# Substitutions in a minibinder against arsenate reductase

Target, arsenate reductase: MLEVYLGNNTNTNQDLLTILTTYGVAYRCTKACEVNREIILSLFAKTTDCFELLSPRFLRFKSQYSISLNEMIQLILQKPDQNLRLPLIVCQNHVYPAIGLDEVRTFLPRQVKEELFQASLMKQVTG

Starting binder, 74 residues: SNPLEDQVEIKAAAIELELKKGDVKEAVEIFKRLGRNIVRFIARNRGRISKKTIEKVVKTVEELKERLKKALSN

Structure prediction before any mutation:
Amino acid sequence: MLEVYLGNNTNTNQDLLTILTTYGVAYRCTKACEVNREIILSLFAKTTDCFELLSPRFLRFKSQYSISLNEMIQLILQKPDQNLRLPLIVCQNHVYPAIGLDEVRTFLPRQVKEELFQASLMKQVTG
Amino acid sequence: SNPLEDQVEIKAAAIELELKKGDVKEAVEIFKRLGRNIVRFIARNRGRISKKTIEKVVKTVEELKERLKKALSN
């Protein structure tokens, strides 16, 4: 089961979830507004480099100011949809930030990916 | 603050959270990731890390190790 942390773009969110639903991938969603301190620490705990999860603009802001961990988390939580690289997926204790529609397909079962590839080849041969 | 000290502080806070929840196994997994993060950071920044930063990081790691040993023995 995938853990999906949704971004602010409703259309992108729906397209991403539609792919997962269409191909029978189990998932659980969390909206950006539901992100809290415990979630932030849990995501950071699953990474080797915690800064991979933070937007480039947030990292530039952080680099310009001396802030504590508590201040950093509070700033992230003011606008998690802007400060985190959302949407992101947690799968098998690994975090995949900034997931696009192409990247989400890597989470589909191998059998489904093979069927989609074979269907594409049939279109080229018959067309 | 120094990026290595930030990473250590973050992982320490995550370990404390899991220990408060009673999930010692997850706390140990986070500790292992912290070790890898420290090794990778030191390798990328050879000779640019102050002795004070290294000493603080080592002290924090040893304190976390002792807390985890106690939690595992309970």

The target site offers hydrophobic side chains (L41, F44, F51, L69, M72), a polar loop (T47, T48, D49) and charged helix residues such as E38, K46 and K62. The starting binder cannot be placed on the target with confidence. All structures and outcomes here are computed: a prediction, not an assay, decides each verdict.

Each mutant is made from, and compared with, the best binder so far, called the working design.

## Helix 1 and the patch around target F51

P3D, at the beginning of binder helix 1, is predicted to bind better. The complex now has a defined pose, with binder D3 against target F51. Aspartate often stabilizes the amino end of a helix, which may contribute here. This mutant becomes the working design.

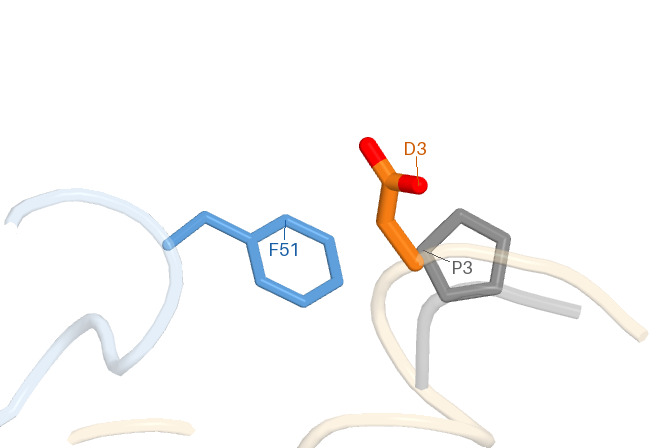
P3D beside target F51, with the old side chain gray, the new one orange and target residues blue. Here and below, any dashes link polar atoms that lie close in one sampled model; some don't hold up in repeat predictions, and the text doesn't count them.

With D3K, the modelled interface deteriorates, so D3 stays. Lysine still rests on target F51, but binder Q7, R33 and R40 lose their packing against target D49, K46 and T48, respectively. The charge reversal may shift how the whole binder sits.

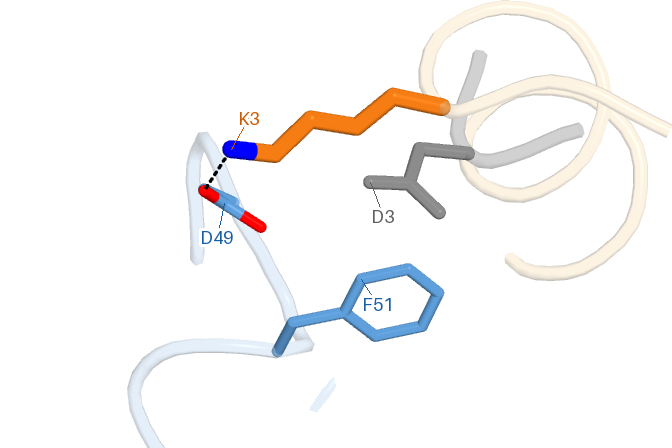
D3K with target D49 and F51.

I10F leaves predicted binding about the same and is not kept. Binder I10, midway along helix 1, nestles among target F44, C50, L69 and M72. Phenylalanine retains these neighbors and reaches target F51, while binder R33 comes off target K46. The gain and loss may cancel.

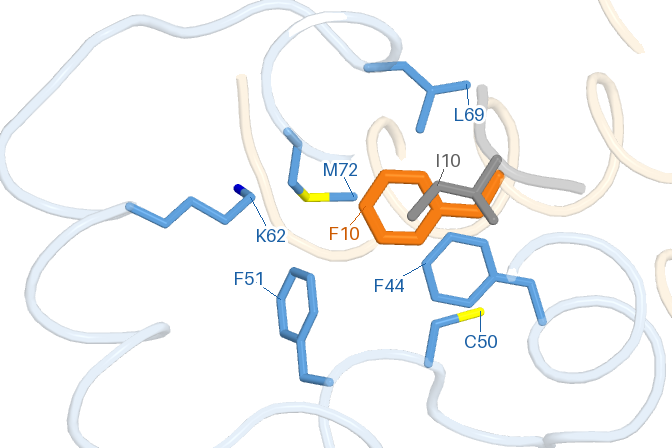
I10F among target F44, C50, F51, K62, L69 and M72.

D3A is predicted to be harmful, and the working design is unchanged. Alanine only grazes target F51, and binder R40 no longer lies against target T48. At this stage, both the reach and the charge of aspartate may matter.

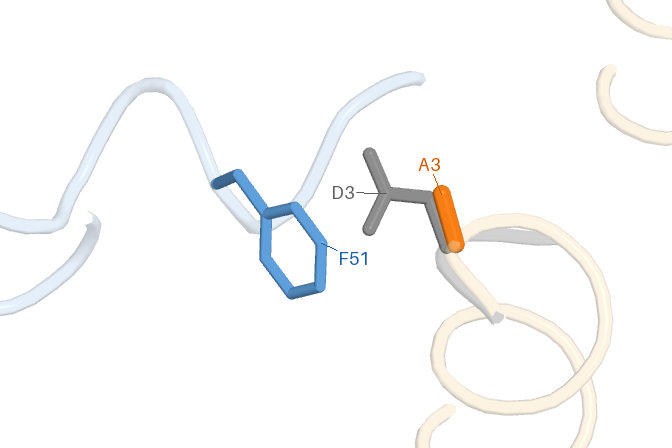
D3A next to target F51.

## Along the target helix from E38 to A45

Together, L17E in helix 1 and E26D in helix 2 are predicted to bind worse. Binder L17 lies against target E38 and L41; glutamate keeps only L41, perhaps because like charges repel. Binder D26 loses the faint contact that E26 makes with target N93.

Elsewhere, binder K21 gains a salt bridge to target E38, binder K11 replaces R33 in hydrogen bonding to the target A45 backbone, and binder R40 leaves target T48. Neither substitution can be blamed alone, and both are dropped.

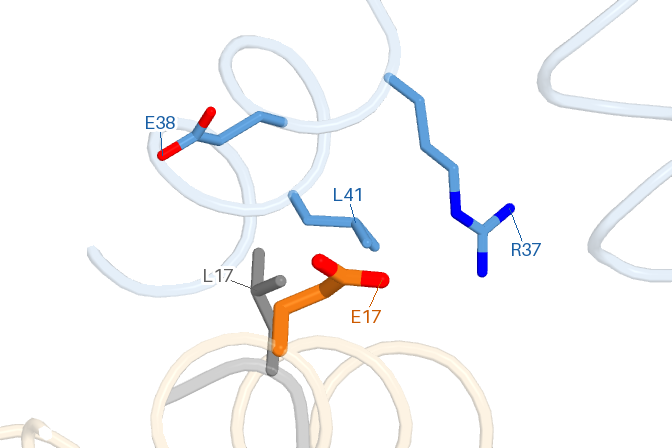
L17E near target R37, E38 and L41.

Combining I10M with K11L makes the modelled interface worse, and the pair is discarded. In the working design, binder I10 occupies the hydrophobic patch, while K11 hydrogen bonds to the backbone of target F44 and T47 and touches target A45. The mutant has no reliable pose to inspect. Leucine's side chain cannot donate hydrogen bonds, a plausible cause, though methionine may contribute.

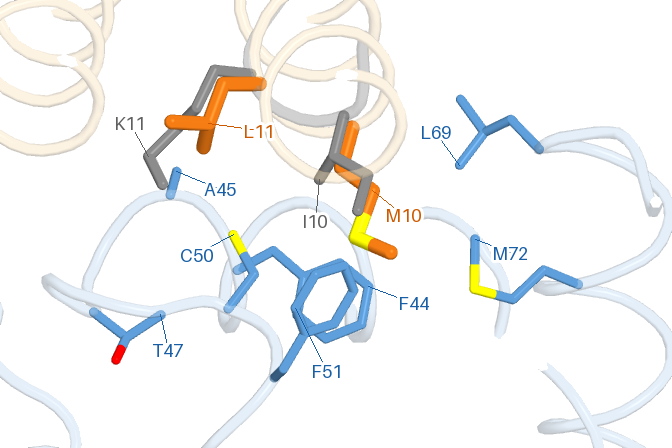
I10M and K11L with target F44, A45, T47, C50, F51, L69 and M72.

K11H with L17F is predicted to bind far worse, so neither is retained. Again the binder's placement is uncertain. Histidine may be too short to reach the target backbone as lysine does, and phenylalanine may fit poorly beside target E38 and L41; the effects cannot be separated.

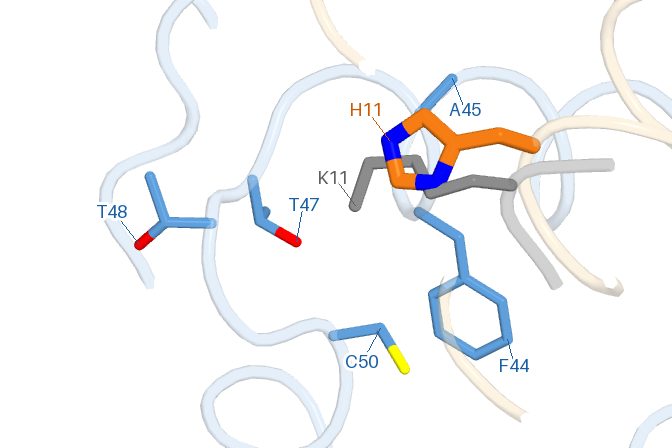
K11H with target F44, A45, T47, T48 and C50.

## The target T47–D49 loop and the neighboring patch

N37T, in helix 2, greatly improves the modelled interface and enters the working design. Asparagine and threonine both lie against target T48 and hydrogen bond to its backbone, so the contacts do not explain the gain. The compact, branched threonine may simply hold that arrangement more firmly.

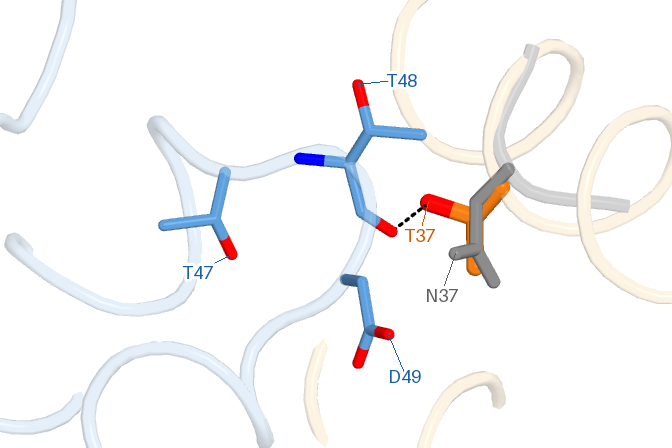
N37T beside target T47, T48 and D49.

The helix 1 pair Q7N and I10A is predicted to be helpful, and both carry forward. Binder N7 preserves the hydrogen bonds to target D49 and the C50 backbone, still lying against D49 while trading packing on target F51 for C50. Binder A10 keeps target F44 and L69 but gives up C50 and M72.

Meanwhile, binder D6, A14 and F41 settle onto target F51, L41 and D49, respectively. Shorter side chains may let the helices approach more closely, though neither substitution is tested alone.

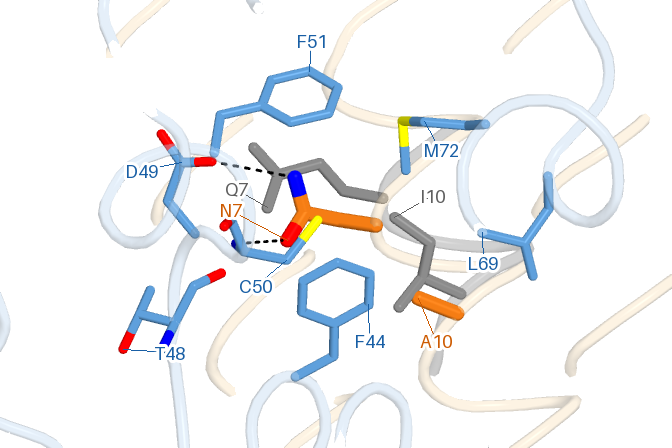
Q7N and I10A with target F44, T48, D49, C50, F51, L69 and M72.

With K11Y and T37S, the modelled interface deteriorates sharply, and the working design stands. Tyrosine touches target A45 and keeps the hydrogen bond to the target T47 backbone, but loses the one to F44. Serine still bonds to the target T48 backbone. Target D49 also loses its hydrogen bond with binder N7 and its packing with binder N7 and F41. Removing lysine is a likely cause, but threonine's missing methyl group could also matter.

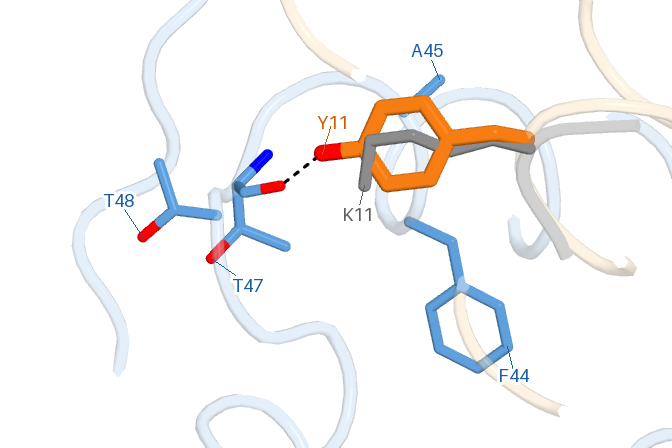
K11Y with target F44, A45, T47 and T48.

The mutant carrying D6I and R40Y is predicted to bind better and becomes the working design. On helix 1, isoleucine gives up aspartate's salt bridge to target K62, keeps target F51 and adds M72. On helix 2, tyrosine covers target T48 and D49, where arginine meets only T48. Binder K11 also regains contact with target A45. Broader packing seems to outweigh the lost charge pair, with each substitution's share unknown.

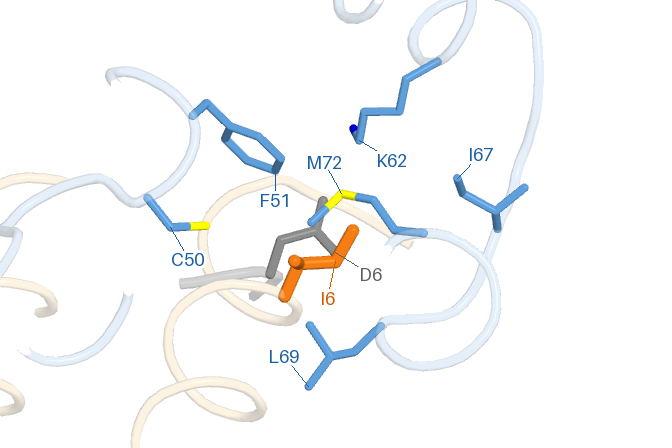
D6I among target C50, F51, K62, I67, L69 and M72.

D3A with T37V is predicted to be harmless, but brings no gain and is not adopted. Alanine keeps target F51 without the salt bridge that binder D3 now makes to target K62. Valine rests on target T48 without threonine's hydrogen bond. Binder I6 gains target L69, while binder K11 and A14 lose packing on target A45 and L41.

Valine's resemblance to threonine suggests that shape matters more than the hydroxyl at binder position 37. Aspartate at position 3 may be less necessary now that binder I6 also covers target F51, although the two substitutions could offset each other.

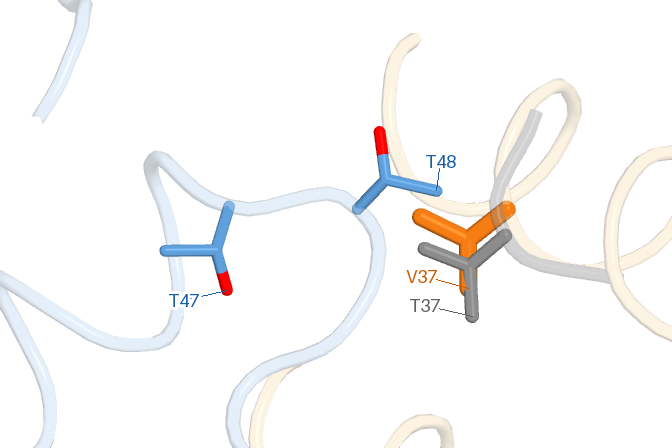
T37V beside target T47 and T48.

## The rim of the interface

S1N makes no appreciable difference to predicted binding, so serine stays. At the binder's amino terminus, serine has no stable partner, and asparagine merely brushes target K62 and S66, probably too lightly to matter.

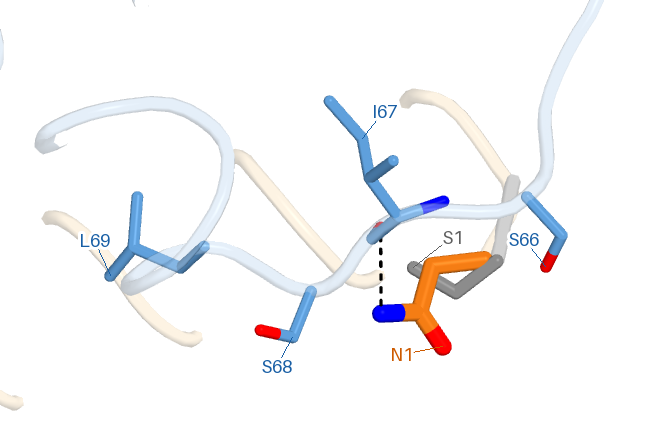
S1N near target S66, I67, S68 and L69.

After E26L and F41M, both in helix 2, the modelled interface is about as good as before. Binder position 26 has no lasting target contact with either side chain. Methionine only skims target D49, where phenylalanine sits more fully, and binder R33 gains a hydrogen bond to the target N93 backbone. These small shifts may balance; neither substitution is kept.

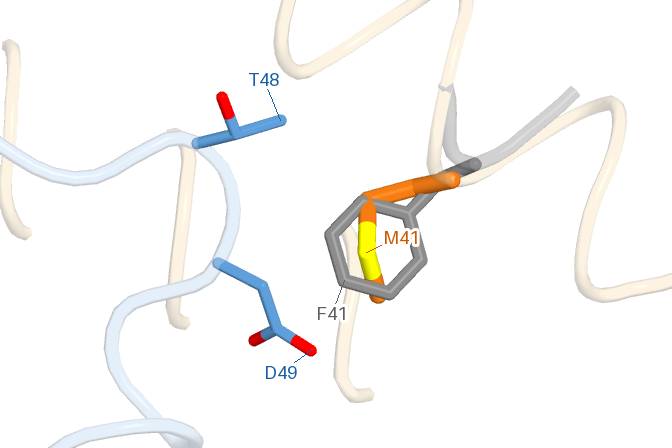
F41M with target T48 and D49.

E9V plus R33M is predicted to be neutral and is set aside. Valine touches target L69 as glutamate does. Methionine loses arginine's hydrogen bond to the target A45 backbone, but keeps target K46 and adds T47, so packing may compensate.

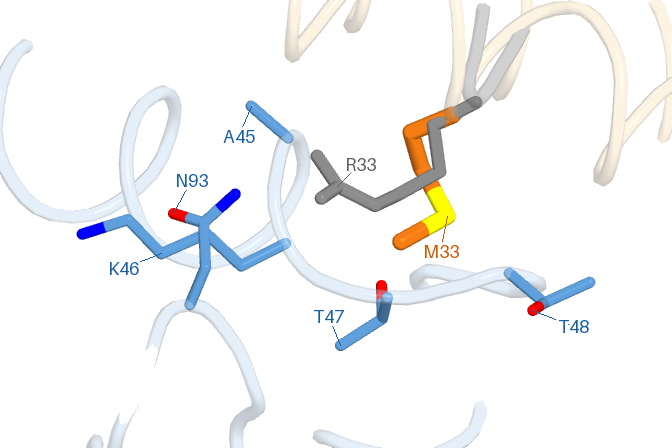
R33M with target A45, K46, T47, T48 and N93.

The E9R and R44K mutant is predicted to bind about equally well, leaving the working design as it is. Binder position 9 still meets target L69 despite the charge reversal, suggesting that the side chain's carbon atoms supply this contact. Lysine at binder position 44 preserves arginine's positive charge and its salt bridge to target D49.

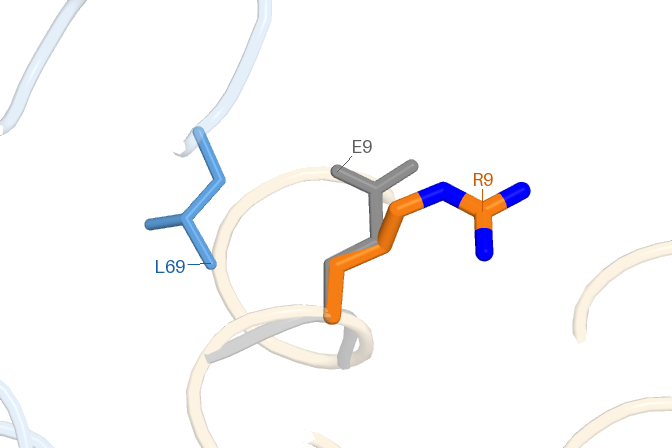
E9R next to target L69.

## The whole interface

The best design carries P3D, D6I, Q7N, I10A, N37T and R40Y. It has a confidently modelled interface and is predicted to bind far better than the starting binder.

Final binder: SNDLEINVEAKAAAIELELKKGDVKEAVEIFKRLGRTIVYFIARNRGRISKKTIEKVVKTVEELKERLKKALSN

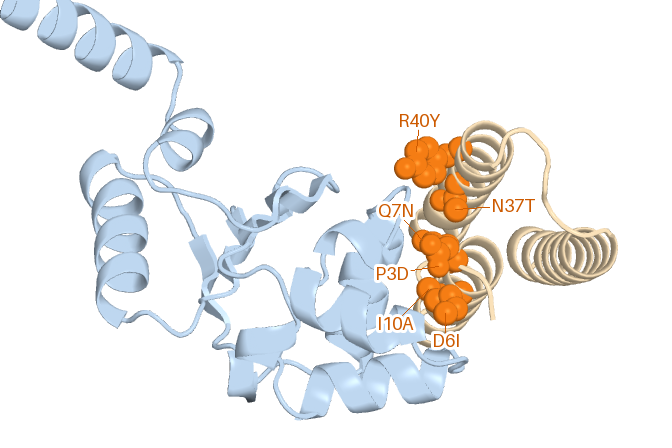
The final complex, with the target pale blue, the binder pale orange and side chains that differ from the start as orange spheres.

The predictions favor a binder whose helix 1 covers the hydrophobic patch and whose helix 2 lies along the polar loop. On helix 1, they favor aspartate at position 3 near target F51 and K62, and a hydrophobic side chain at 6 against target F51 and M72. Compact residues suit 7 and 10 as a pair: asparagine bonds to target D49 and the C50 backbone, while alanine faces target F44 and L69. Lysine at 11 reaches the target F44 and T47 backbone, and binder A13, A14 and L17 extend the contact over target L41 and E38.

On helix 2, the clearest preference is for a small branched residue, such as threonine, at 37 against target T48. Binder Y40 and F41 cover the loop, and a positive residue at 44 pairs with target D49. Binder positions 1, 9, 26, 33 and 41 tolerate some variation.

The predictions argue against lysine at binder position 3. They also discourage replacing K11 or putting glutamate or phenylalanine at 17, although that evidence comes entirely from paired substitutions.